Target sequence: MPVSHNCFLVSAIESMATETEMGYRNCISRSYYSMYHSVLAILKNDIPHYTQGGVHSNLIKYLEFSGSAEPHCSHKLKVIAYILKAAKDVRCMADYDLKCTEITKETAEDAITRANRVIDMCDKLEAAA

Starting binder sequence: NDISGLPPDGQKLVRDAREIVAAVDESEAAEIAEIFLEMADVARTKGQTESEYQEIRSLIEAL

Computed backbone of the complex, before any changes:
């Protein structure tokens, strides 16, 4: 059985298909979590508990500065960190900013594209490891 | 090019893009540079970072 991170992407695609602002917001949110969990699935170490930030910021910081501790190309982990950082910001807009005017079908499509890209990168990193 | 006039986050983005693109295989460099260009373009459309966009675009054109 596929692990739960794939279910997030399926849910994102289904939500976008509703063609509603709430559907686009859900698509963005689910796309982010598909990426978040896909990245966690390839990491061998526990994420350090930095003195600031939550679980999302800790993952991003770990990928950015400590990727060499993993059996994966540290440069590619840093690229993933940048993608996650951008996706996290859009997710925060979708989840918390009811007045945001930037949530469109295009924004949701970009989120799915970004999620597929991160998942593909994770698959390739695991295959090389 | 001199990026010292960019905000600290913009300088970091350009430096990381240059370093990573130079370090990866040629088969991957263009795709990775496009990822950084997309990030700079999002910031540019918010009217903040035209110089970041142009620096990353120059990196792509040099490939």

The target was a HEPN domain-containing protein from Shewanella, and the binder a 63-residue minibinder. Binder helices 1 and 2 lay against a helical target surface, where V79, Y82 and I83 offered hydrophobic packing amid the polar E64, H75, K76, K78 and R117. All structures and outcomes here are computed predictions, untested by experiment.

Each variant was compared with the parent sequence, the best design up to that point. Mutated positions always belong to the binder.

## Variant 1: I35L and F36Y

Helix 2 received I to L at position 35 and F to Y at position 36. I35 had rested on target V79, I83 and R117, and F36 on V79 and Y82. The variant ranked far lower. No reliable binding mode emerged, perhaps because this greasy patch suited neither a differently branched side chain nor an added hydroxyl.

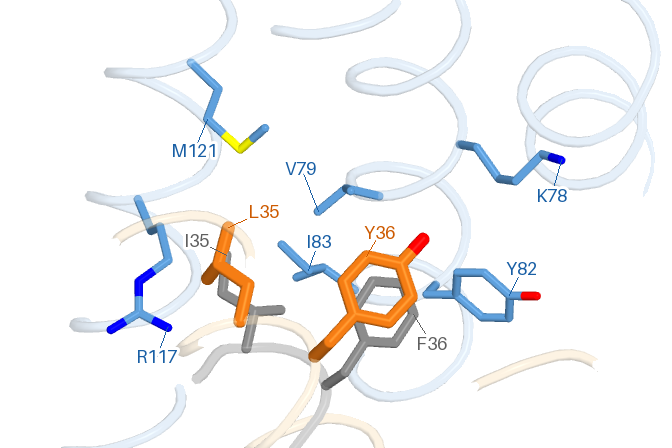
I35L and F36Y by target V79, Y82, I83 and R117, with old side chains gray, new ones orange and target residues blue. These views use one predicted model apiece and draw its polar contacts as dashes; some don't hold up in repeat predictions, and the text doesn't count them.

## Variant 2: D9E and A30P

The mutations were D to E at position 9, in helix 1, and A to P at position 30, in helix 2. Neither original residue consistently touched the target. Predicted affinity was higher, and this became the parent sequence. The replacements also stayed clear of the target, so contacts did not explain the gain.

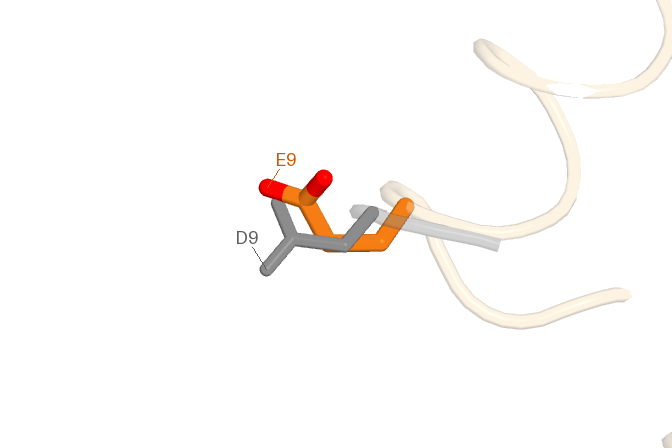
D9E, with no target residue near enough to draw.

## Variant 3: I20V and I35R

This variant combined I to V at position 20 with I to R at position 35. In helix 1, I20 had nestled against target H75, K78 and V79, which I35 also touched. It was predicted to bind much worse. V20 no longer reached V79, while R35 left I83 and put a positive charge beside target R117, probably causing repulsion.

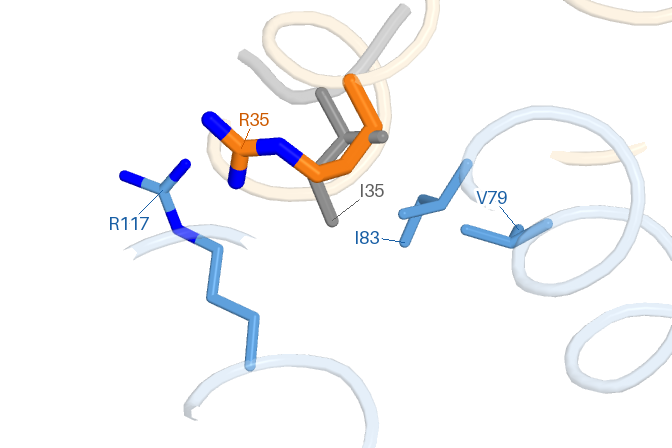
I35R by target V79, I83 and R117.

## Variant 4: D16N and E31D

D to N at position 16 accompanied E to D at position 31. D16 had formed a salt bridge with target K78 and a hydrogen bond with Y82; E31 only grazed R117. The calculation strongly disfavored the pair. N16 hydrogen-bonded to K78 and Y82 but could not form the salt bridge, suggesting that charge mattered. D31 made no lasting contact.

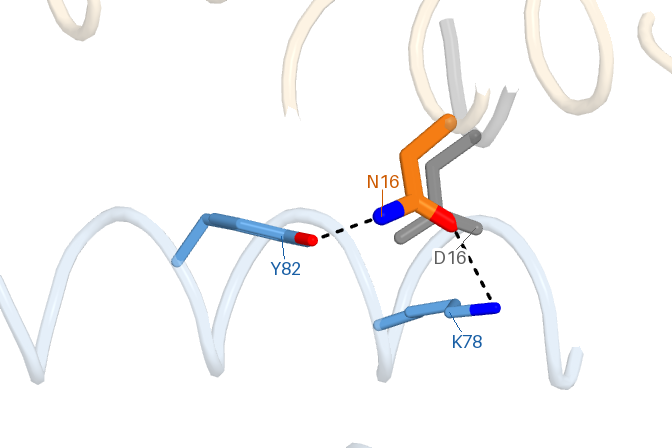
D16N by target K78 and Y82.

## Variant 5: I20V and E28W

I to V at position 20 was now joined by E to W at position 28, where the helix 2 glutamate had paired with target K76. The variant badly underperformed in silico. V20 lost contact with K78, and W28 lay against K76, M121 and K124. The added packing apparently could not offset a smaller hydrophobe and a missing salt bridge.

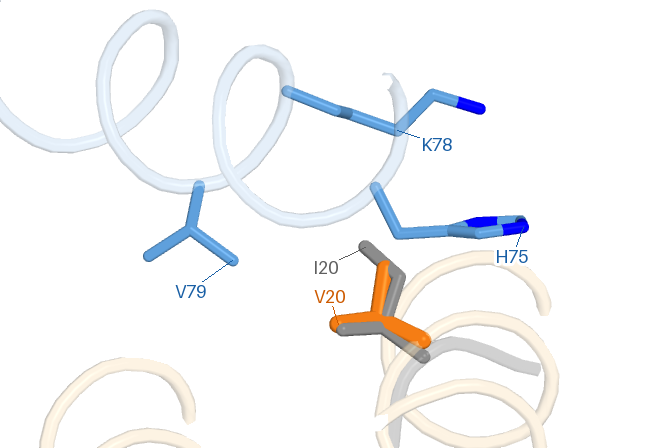
I20V by target H75, K78 and V79.

## Variant 6: I20N and E38Y

Next came I to N at position 20, facing target H75, K78 and V79, and E to Y at position 38, whose glutamate had formed a salt bridge with R117. Predicted affinity was far lower. The binder found no dependable placement, plausibly because it gave up both hydrophobic packing and a charge pair.

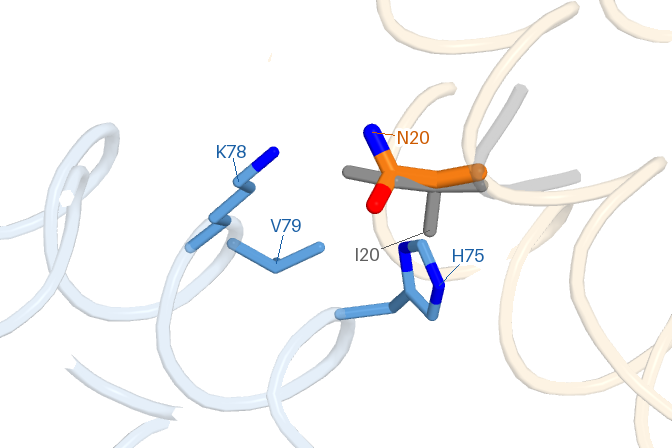
I20N by target H75, K78 and V79.

## Variant 7: G5N and Q48L

G to N at position 5 and Q to L at position 48 altered loop residues with no persistent target contact. This variant outperformed the parent sequence in silico and replaced it. Neither new residue engaged the target either, leaving the cause unclear.

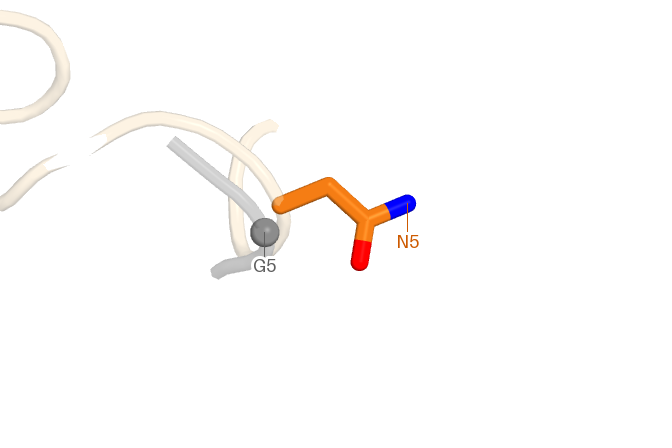
G5N, with no target residue in drawing range.

## Variant 8: K12Y and E28D

Here K to Y at position 12 came with E to D at position 28. K12, in helix 1, had a salt bridge to target E64 and a hydrogen bond to Y82; E28 paired with K76. The variant ranked much lower. Y12 leaned on F65, D28 lost K76, and the binder shifted, taking I35 off V79 and R117. That disturbed packing may have been the main cost.

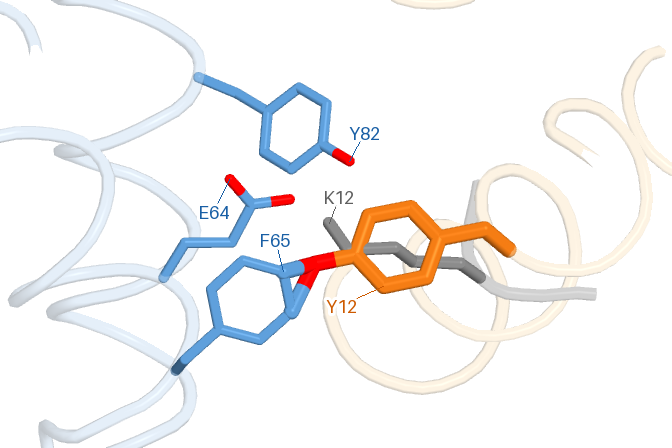
K12Y by target E64, F65 and Y82, with the old binder overlaid on the new pose.

## Variant 9: E19R and I20D

E to R at position 19 and I to D at position 20 changed neighbors that both touched target H75. Predicted binding was far worse, and no convincing complex formed. Aspartate was probably ill suited to covering V79, and arginine may have been unwelcome near K78.

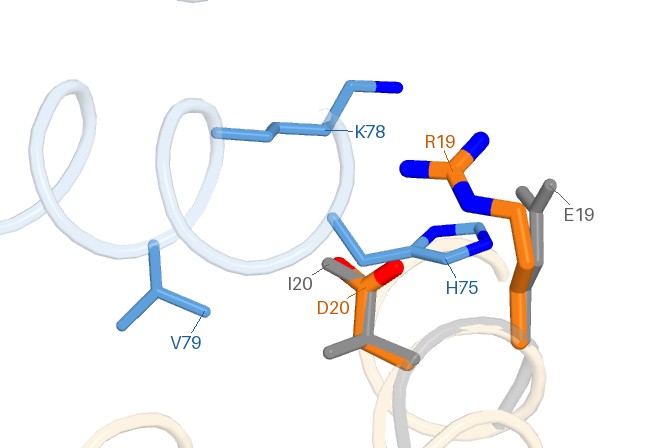
E19R and I20D by target H75, K78 and V79, with the variant overlaid on the earlier pose.

## Variant 10: I35L and M39F

I to L at position 35, over target V79, I83 and R117, was paired with M to F at position 39, which had contacted Y82 and A86. The pair was disfavored by the calculation. L35 retained only R117, F39 traded A86 for I83, and binder F36 slipped off V79. Poorer coverage of V79 may have contributed.

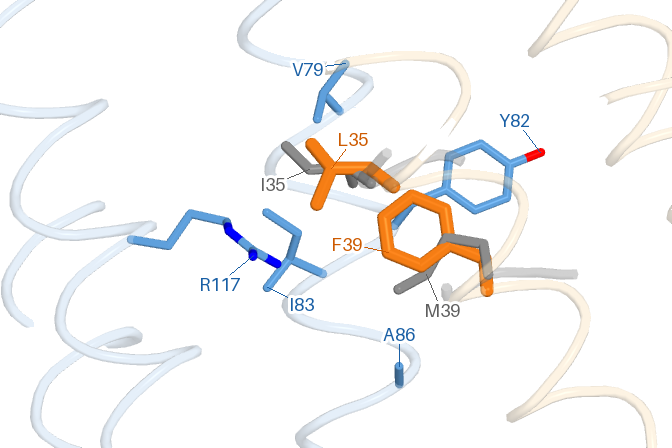
I35L and M39F by target V79, Y82, I83, A86 and R117.

## Variant 11: L13M and D16F

Helix 1 took L to M at position 13 and D to F at position 16. Both original residues had touched target Y82, and D16 also paired with K78. The variant ranked far lower. M13 merely brushed Y82, F16 lay against K78, V79 and Y82, and the binder moved. Aromatic packing seemingly could not replace aspartate's polar bonds.

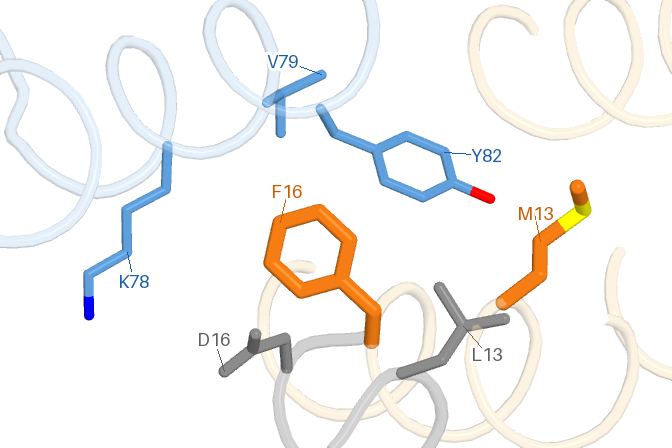
L13M and D16F by target K78, V79 and Y82.

## Variant 12: K12R and E19T

K to R at position 12, where lysine bonded to target E64 and Y82, accompanied E to T at position 19, beside H75. Predicted affinity was essentially unchanged, and the parent sequence stayed. R12 only skimmed Y82 and T19 only skimmed H75, suggesting that the original contacts were dispensable.

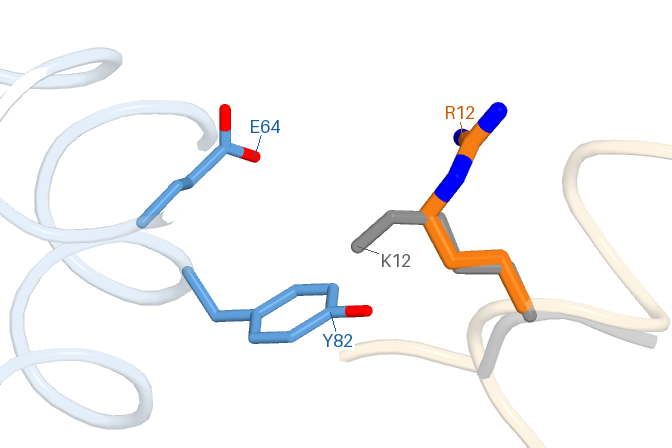
K12R by target E64 and Y82.

## Variant 13: F36L and E38L

The mutations were F to L at position 36, against target V79 and Y82, and E to L at position 38, opposite R117. The calculation heavily disfavored them. L36 lost steady contact with the target, while L38 settled on I83 and A86. This likely made a poor trade for the aromatic packing and salt bridge.

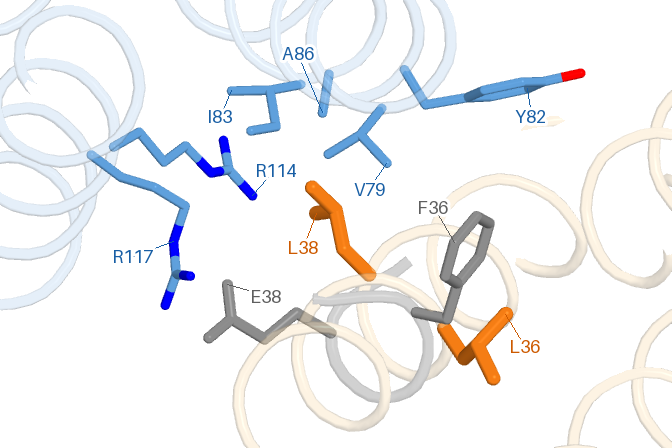
F36L and E38L by target V79, Y82, I83, A86 and R117.

## Variant 14: E28D and I35L

E to D at position 28, the partner of target K76, was combined with I to L at position 35, on V79, I83 and R117. The variant underperformed in silico. D28 kept the salt bridge, and L35 held V79 and I83 while exchanging R117 for K76 and M121. These contacts offered no obvious explanation.

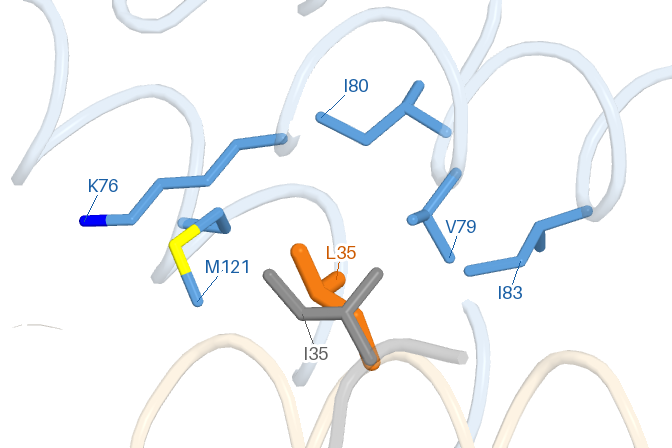
I35L by target K76, V79, I83 and M121, with the old binder overlaid on the new pose.

## Variant 15: K12E and I20L

K to E at position 12, opposite target E64, came with I to L at position 20, against H75, K78 and V79. The variant was predicted to bind far worse. L20 preserved those contacts, though binder F36 lost V79. E12 paired with target K85 but sat near E64, so repulsion may have played a part.

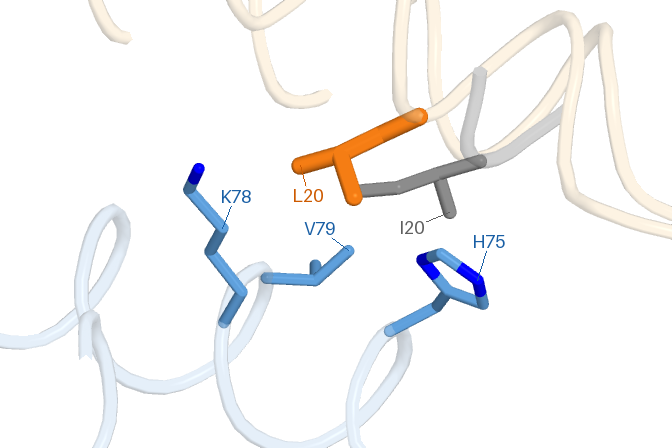
I20L by target H75, K78 and V79.

## Variant 16: A23M and K46I

A to M at position 23 was made alongside K to I at position 46. A23, in helix 1, had touched target H75, and K46, in helix 2, had a salt bridge with D89. Predicted affinity dropped sharply. M23 still touched H75, whereas I46 made no stable contact. The lost charge pair was a plausible cause, although methionine's bulk could also have mattered.

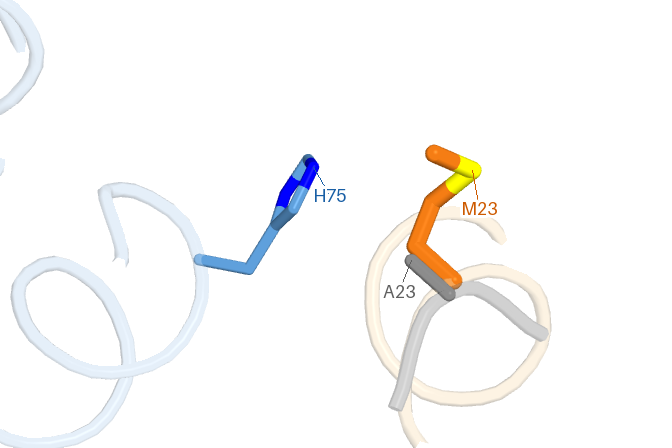
A23M by target H75.

## Variant 17: I35L and E38N

I to L at position 35 joined E to N at position 38; both original residues had contacted target R117. The variant ranked much lower. L35 kept only I83, N38 disengaged, and binder F36 and V42 left V79 and A86, respectively. Helix 2 appeared to lose packing and charge pairing together.

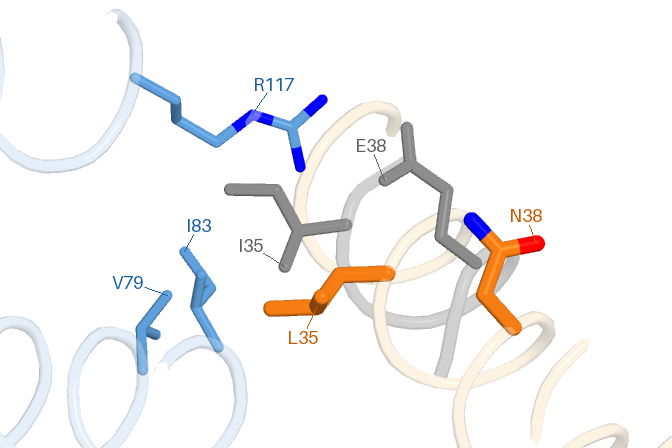
I35L and E38N by target V79, I83 and R117.

## What the predictions favor

The best design was variant 7, which carried G5N, D9E, A30P and Q48L and ranked far higher than the start, with a confidently predicted interface.

Final binder sequence: NDISNLPPEGQKLVRDAREIVAAVDESEAPEIAEIFLEMADVARTKGLTESEYQEIRSLIEAL

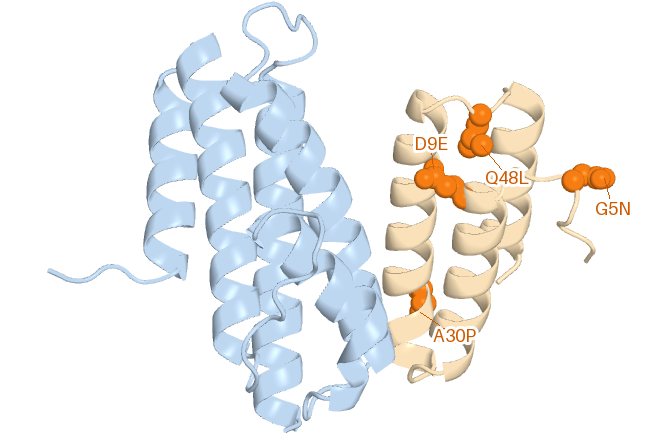
The final complex, with the target pale blue, the binder pale orange and side chains differing from the start as orange spheres.

Both gains came from positions without steady target contact. Mutations always came in pairs, so individual preferences remain inferences.

The predictions favor a hydrophobic center on target V79, Y82 and I83, with isoleucine at binder positions 20 and 35 and phenylalanine at 36, supported by L13, I32, M39 and V42. Around it, they favor matched charges: binder D16 with target K78, E28 with K76, E38 with R117, and K46 with D89. Position 12 accepted lysine or arginine, and position 19 glutamate or threonine.

They argue against putting polar or charged residues in the center, neutralizing those charge pairs, or placing like charges beside target E64 or R117. Even conservative swaps deserve caution, since every variant that replaced I20, I35 or F36 ranked lower.